# Designing a minibinder against an N-acetyltransferase domain

This site posed a mixed chemical problem: its aromatic and aliphatic side chains lay among charged residues and backbone polar groups. A binder had to cover nonpolar surface without stranding charges or burying unpaired hydrogen-bonding groups. The target was an N-acetyltransferase domain-containing protein from Gammaproteobacteria, and the binder was a 65-residue minibinder with three helices.

Target sequence: MKIVKVDSSNQHVYMNLAQAYEAEFSKIMQKKPDDNGVFPLDTELGGKVSGYLLYVDGVPAGHTAIANETNNHFEVCDFYVVPFFRKNQVGKSFISTLFKQLGGSWEMKQVEGADHAVKFWRDVVGTYTTENNIKQGYQEDTLDDPQWGIVTRQRFSHE

Starting binder sequence: MKEFRSVEDLSEEELEELEEYAELFVDFALSVKSKPAHVRLSEEMGISLEELSEVIIEVEERREQ

Predicted structure:
């Protein structure tokens, strides 16, 4: 498993995987591609948003978009593992490795009623903070997000 | 729809479609940006977000076995 930050040399790989993600969700999201066959993305890279690629055995196997809001406070914006590589631990290993490499503080937000997503992140962050002896471990609260309404906010900090 | 159906009331075809959609959420670290997807699925299928989440968890557990 290798994680590579997106830059000008590999941005096309990220964009191809993002298009696969958009296509996979297109029926549910009622999204159509443009005249060139390209879907609009929910998260654009640039500014405070960095992209990362997951490689498994030299093959690009997933992507994520991470916002650095301020002072290394990170938010996971997009997260995707290509279906061929979906196994119990690949997604957890991907994000846990980024937690360790980037440090700082992190948050994830889930819409009201998304219990499966809350369960997934509680397990990932709980395992990570316990295994790394992080004193300011997993925290969970509710807030009114300007974009998404009432969300469960899941967070932790290395310091 | 103003009322949610029970998953038990879905046809065999609807249940197969629901489980196919649930695979889209398994092994994902869902972000806030992908949240509209399961809200729309809940509305389209006429099942509550709670029941949808239970199906997704069940699918995830089968794959982790």
């Amino acid at each position: 498993m290798k994680i590579v930050k997106v830059d000008s040399s590999n941005q096309h790989v990220y964009m191809n995987l993002a298009q696969a993600y958009e296509a996979e969700f297109s029926k549910i999201m009622q999204k159509k591609p443009d005249d060139n066959g390209v879907f609009p993305l929910d998260t654009e890279l640039g500014g405070k948003v960095s992209g990362y690629l997951l490689y498994v055995d030299g093959v690009p196997a997933g992507h994520t978009a991470i916002a650095n809001e301020t002072n290394n406070h990170f938010e996971v914006c997009d997260f995707y593992v290509v279906p061929f590589f979906r196994k119990n631990q690949v997604g957890k290993s991907f994000i846990s490795t980024l937690f360790k490499q980037l440090g700082g503080s992190w948050e994830m937000k889930q819409v009201e009623g998304a219990d499966h997503a809350v369960k997934f992140w509680r397990d990932v962050v709980g395992t990570y903070t316990t295994e790394n002896n992080i004193k300011q471990g997993y925290q969970e609260d509710t807030l009114d997000d300007p974009q998404w309404g009432i969300v469960t906010r899941q967070r932790f900090s290395h310091e | 729809m103003k009322e949610f159906r029970s998953v038990e009331d879905l046809s065999e075809e609807e249940l197969e479609e629901l489980e196919e959609y649930a695979e889209l959420f398994v092994d994902f670290a869902l972000s806030v940006k992908s949240k509209p997807a399961h809200v729309r699925l809940s509305e389209e299928m006429g099942i509550s977000l709670e029941e949808l989440s239970e199906v997704i968890i069940e699918v995830e557990e089968r794959r982790e076995q």

All structures and outcomes were computed predictions, and none was tested experimentally. Each round added mutations to the baseline, the best design up to that point, and was compared with it. Mutation labels always refer to the binder.

## Helices 1 and 2

Round 1 introduced F25W+A37L, and the variant was predicted to bind less favorably than the starting design. Binder Phe25, in helix 1, had rested against the target's own Phe25, while Ala37 in helix 2 had grazed target Phe25, Ile28 and Met29. The variant could not be placed reliably. Both mutations added bulk, so crowding was plausible, but neither could be blamed individually.

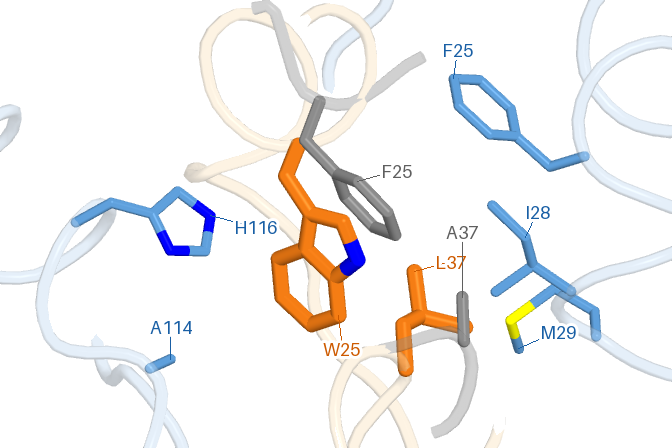
F25W+A37L near target Phe25, Ile28 and Met29, with old side chains in gray, new ones in orange and target residues in blue. These views use one predicted model apiece and draw its polar contacts as dashes; the description keeps to bonds found in a majority of the models.

In round 2, V32R was evaluated against the baseline, and its predicted binding was judged better. Val32, in helix 2, had made only glancing contact with target Glu75 and Cys77. Arg32 lay against Cys77, and the two backbones formed a hydrogen bond. Since no salt bridge appeared at this position, the benefit probably came from better seating against the target strand. V32R was carried forward.

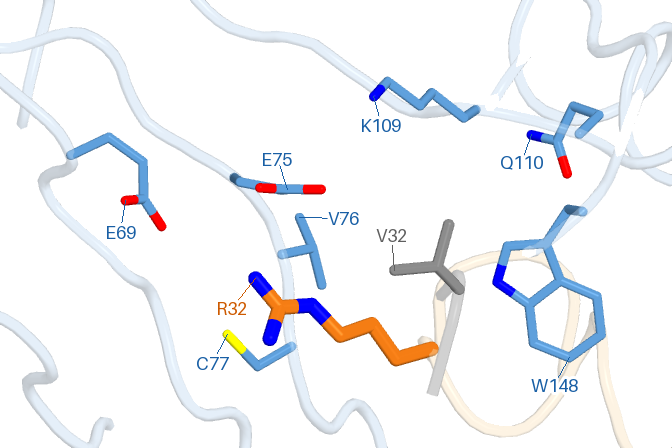
V32R beside target Glu75, Val76 and Cys77.

The round 3 variant, F25M, was predicted to lose affinity. In the new baseline, binder Phe25 only brushed target His116, and methionine in its place left the complex without a dependable pose. So faint a contact did not explain the loss, and phenylalanine was retained.

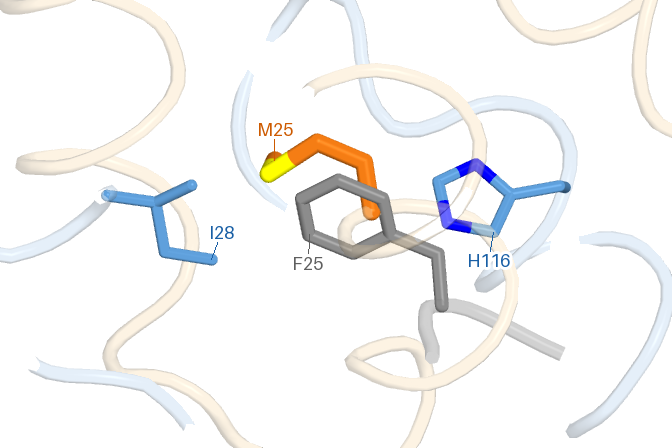
F25M with target Ile28 and His116.

Introducing K33R in round 4 gave much looser predicted binding. Lys33, in helix 2, had contacted target Tyr21 and formed salt bridges with target Glu22 and Asp42, despite the like charge of target Lys31 nearby. Arginine kept the positive charge, yet no reliable pose emerged. Its broad, flat guanidinium group may have fitted poorly where lysine's compact amine reached both acids.

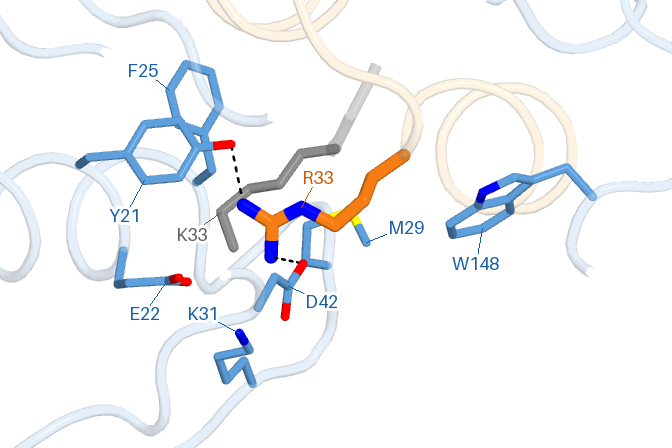
K33R among target Tyr21, Glu22, Lys31 and Asp42.

In round 5, the R40Y variant was modelled as binding about as favorably as the baseline. Arg40, in helix 2, had touched target Ile28 and Met29 and hydrogen-bonded to the Met29 backbone. Tyr40 instead lay against target Ile28 and Gln30, while binder Phe28 lost contact with target Tyr21. The exchange of contacts appeared roughly even, and arginine stayed.

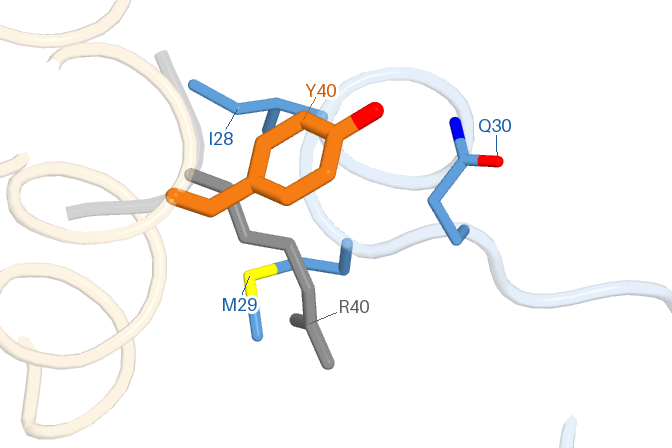
R40Y next to target Ile28, Met29 and Gln30.

Round 6 tested E17L, whose predicted binding was judged worse. Glu17, in helix 1, had formed a salt bridge with target Lys27. Leucine could not supply that charge pairing, and the variant had no well-defined placement on the target.

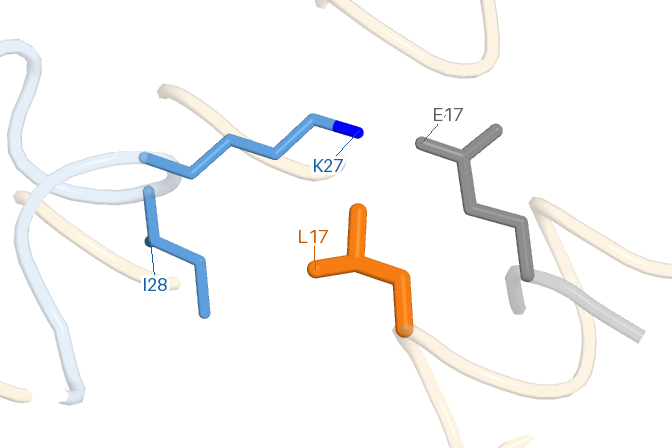
E17L near target Lys27 and Ile28.

E17M, in round 7, was also expected to lose affinity. Methionine was longer and more flexible than leucine but equally unable to form the salt bridge, and the pose was again uncertain. The two results suggested that the carboxylate mattered at this stage, and Glu17 was kept.

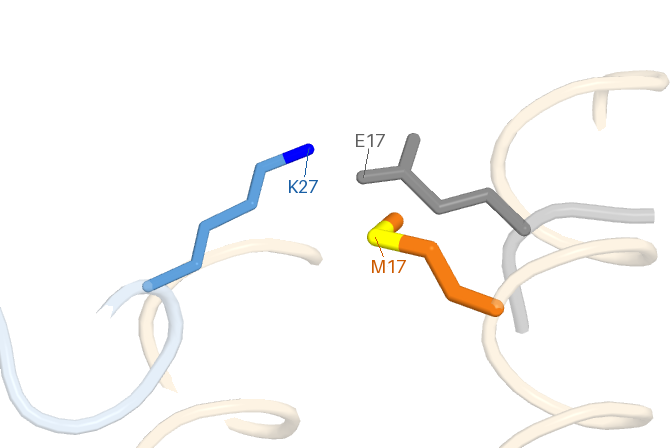
E17M near target Lys27, with the variant laid onto the earlier design's pose.

## The loop and its flanking helices

With A29I+H38F in round 8, predicted binding became much tighter. In the loop, Ala29 had touched target Ala117 and Phe120, and Ile29 extended this contact to His116. In helix 2, His38 had lacked a persistent partner in the baseline, whereas Phe38 lay across target Val111, Gly113, Ala114 and His116. Elsewhere, binder Asp27 gained a salt bridge with target Arg86 and Arg40 a hydrogen bond to the target Ile28 backbone, while binder Leu24, Leu49 and Ser53 each gave up a contact.

Greater burial of nonpolar surface around target His116 was a likely cause, although the two mutations were never separated. Both entered the baseline.

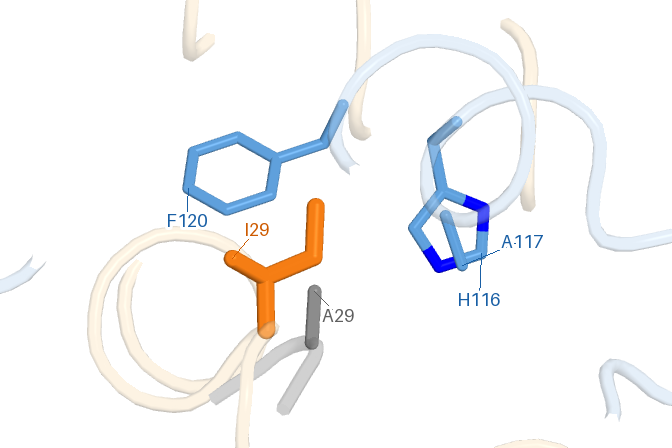
A29I, one mutation of the pair, with target His116, Ala117 and Phe120.

In round 9, simulations predicted that F25I would bind more favorably than the baseline. Binder Phe25 by then had no stable target contact, and Ile25 only skimmed target His116. Other residues gained, with binder Leu24 reaching target Ile28 and Ser31 reaching target Phe79. A compact, branched side chain may have let its neighbors settle in a way that phenylalanine and methionine did not, though methionine had been tried on an earlier baseline. F25I was adopted.

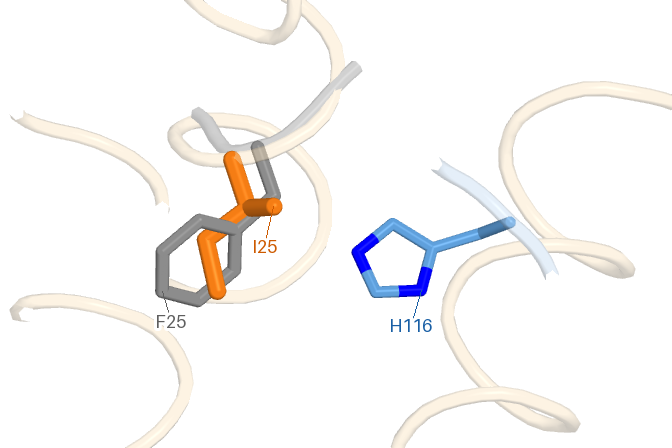
F25I near target His116.

K33F was assessed in round 10, and its predicted binding was far worse. Lys33 had been running alongside target Tyr21, Phe25 and Met29 while pairing with Glu22 and Asp42. Phe33 kept only a contact with Asp42, with no salt bridges, and binder Phe28 lost contact with target Arg86. Together with K33R, this implied that the position needed both lysine's charge and its slender shape.

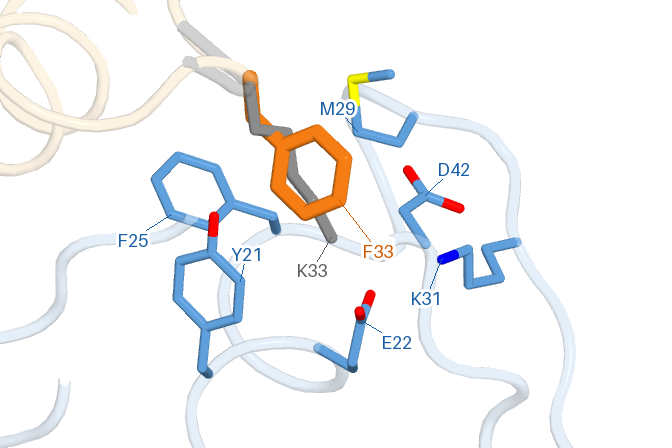
K33F surrounded by target Tyr21, Glu22, Phe25, Met29 and Asp42.

The round 11 variant, F28M, was predicted to gain affinity. Phe28, in helix 1, had contacted target Tyr21, Glu24, Phe25, Tyr80 and Arg86, of which Met28 retained only Phe25. However, new contacts joined binder Ile25 to target Ile28 and binder Asp27 to target Phe25, and binder Glu44 hydrogen-bonded to target Gln30. Binder Ile29 lost its contact with target Ala117, and Arg40 its hydrogen bond to the target Ile28 backbone.

The mutated residue's own contacts did not account for the improvement. Replacing a rigid ring with a flexible chain may have let helix 1 sit more comfortably. F28M joined the baseline.

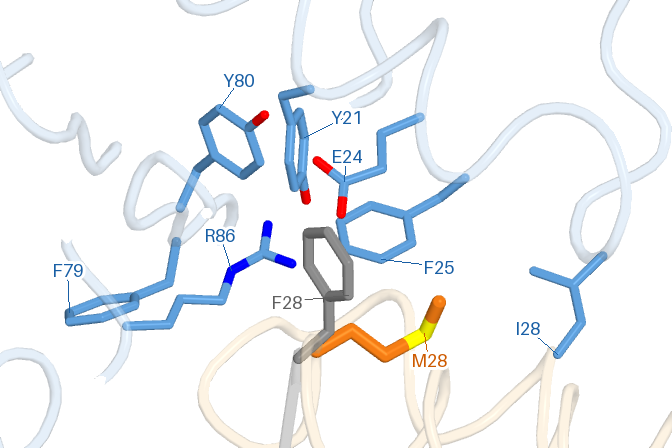
F28M with target Tyr21, Glu24, Phe25, Tyr80 and Arg86.

Introducing S31I in round 12 led to much looser modelled binding. Ser31, in the loop, had hydrogen-bonded to target Tyr21 and touched Phe79. Ile31 instead met target Lys109, Gln110, Val111 and Trp148, indicating a shifted pose. New contacts appeared along helix 1, including a salt bridge from binder Glu20 to target Lys27, but binder Ile29 left target His116 and Leu30 left target Gly91 and Ile95. Losing the hydroxyl and adding bulk probably displaced the loop.

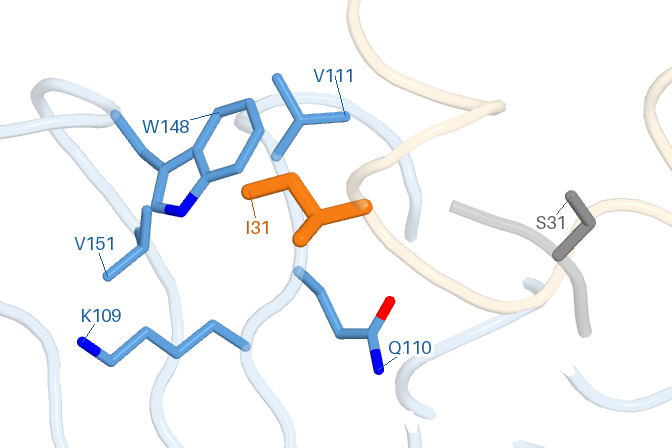
S31I near target Lys109, Gln110, Val111 and Trp148, with the old binder laid onto the new pose.

In round 13, the I29P+L30R variant was predicted to bind far less favorably than the baseline. Pro29 kept the contact with target Phe120 but lost His116. Leu30 had occupied a hydrophobic pocket formed by target Phe79, Gly91, Ile95, Phe120 and Trp121, where Arg30 reached only the aromatic residues. Helix 1 also exchanged several contacts. Either a charge in this pocket or proline's constraint on the loop could have been costly, and the round did not distinguish them.

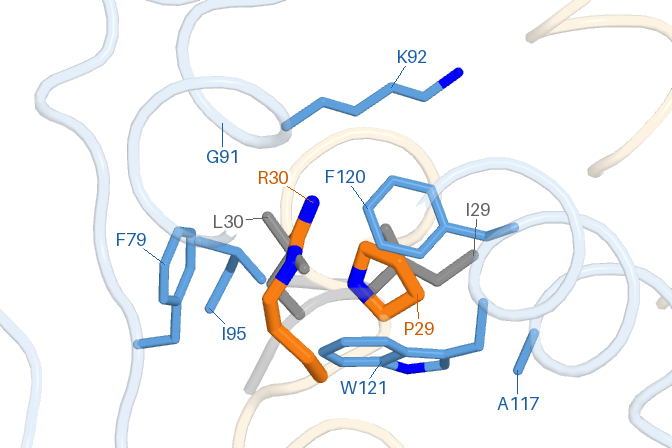
I29P+L30R with target Phe79, Gly91, Ile95, Phe120 and Trp121.

## Helix 3 and the adjoining end of helix 2

Round 14 evaluated S53A, and its predicted binding was judged about equivalent. Ser53, in helix 3, had hydrogen-bonded to the backbone of target Gly113, Asp115 and His116, and to the His116 side chain. Ala53 simply rested against Asp115 and His116, while binder Ser31 gained a packing contact with target Tyr21. The hydrogen bonds may have offered little advantage over bonds to water. Serine was retained.

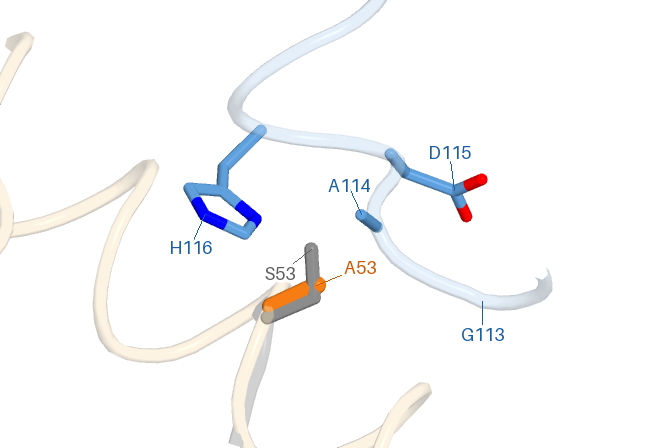
S53A beside target Gly113, Ala114, Asp115 and His116.

E50T, in round 15, was expected to keep roughly the affinity of the baseline. Glu50, in helix 3, had lain against target Gly113, which the shorter threonine scarcely reached. A salt bridge between binder Glu61 and target Lys119 also disappeared. Neither interaction seemed to contribute much, and the baseline stood.

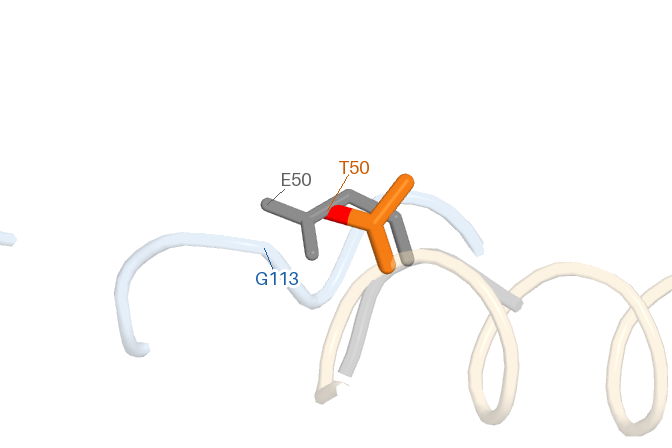
E50T near target Gly113.

With E50D in round 16, predicted binding again held steady. Aspartate preserved the negative charge but, like threonine, only grazed target Gly113. Neither length nor charge appeared important among these three side chains, and glutamate remained.

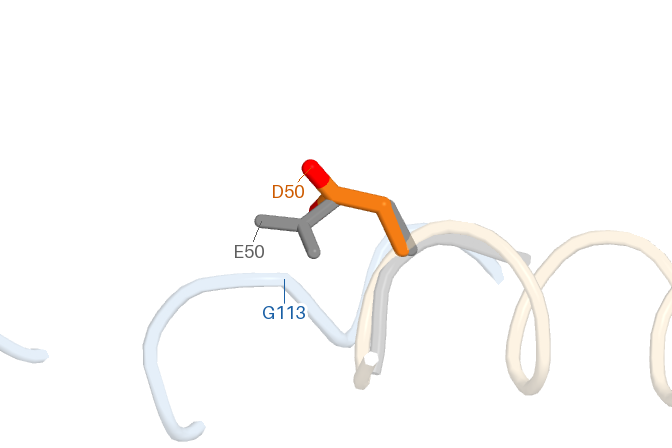
E50D near target Gly113.

In round 17, the E44K variant was computed to bind about as favorably as the baseline. Glu44, in helix 2, had hydrogen-bonded to target Gln30, whereas Lys44 found no lasting partner. Binder Arg40 regained its hydrogen bond to the target Ile28 backbone, which may have compensated. The charge reversal was not carried forward.

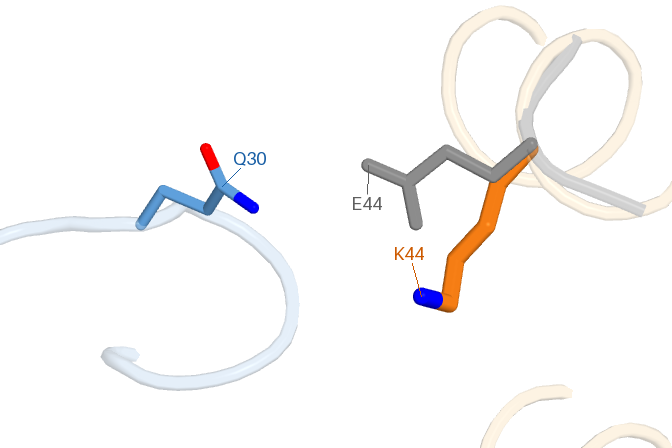
E44K near target Gln30.

Round 18 assessed E60D, whose predicted binding was judged similar to the baseline's. Glu60, in helix 3, had lightly touched target His116 and Phe120, and the shorter Asp60 made no sustained contact. Binder Ile29 traded target His116 for Ala117, and Ser31 traded target Phe79 for Tyr21. Position 60 appeared to be marginal to the interface, and the baseline was unchanged.

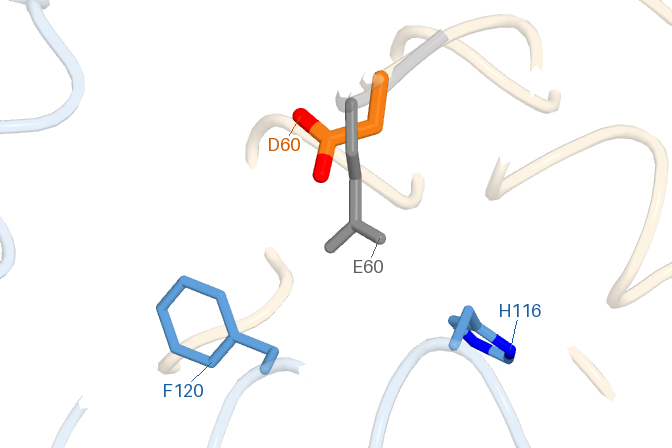
E60D with target His116 and Phe120.

## The resulting complex

The best design was the round 11 variant, carrying F25I+F28M+A29I+V32R+H38F. It was predicted to bind far better than the starting design, and its interface was modelled with confidence.

Final binder sequence: MKEFRSVEDLSEEELEELEEYAELIVDMILSRKSKPAFVRLSEEMGISLEELSEVIIEVEERREQ

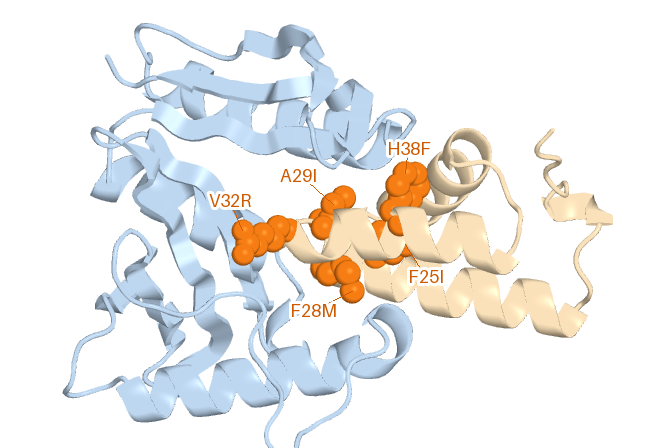
The whole final complex, with the target in pale blue, the binder in pale orange and the side chains that differ from the start as orange spheres.

## What the target wants from a binder

The predictions favored an interface centered on the binder's loop and helix 2. Nonpolar side chains suited three positions: Leu30 in the pocket lined by target Phe79, Ile95, Phe120 and Trp121, Ile29 against target His116 and Phe120, and Phe38 across target Val111 to His116. The evidence for all three came from paired mutations.

Polar positions appeared to need precise shapes. The models favored a small, hydrogen-bonding Ser31 beside target Tyr21, Arg32 with its backbone paired to target Cys77, and specifically lysine at 33 for target Glu22 and Asp42. In helix 1, they preferred isoleucine at 25 and methionine at 28 to phenylalanine. Glutamate at 17 was also preferred when tested, although its salt bridge to target Lys27 was not among the final contacts.

The predictions argued most strongly against arginine or phenylalanine at 33, a bulky nonpolar residue at 31, and proline at 29 combined with arginine at 30. They also disfavored methionine at 25, nonpolar residues at 17, and enlarging 25 and 37 together. Positions 40, 44, 50, 53 and 60 tolerated the mutations tried, with no clear predicted gain.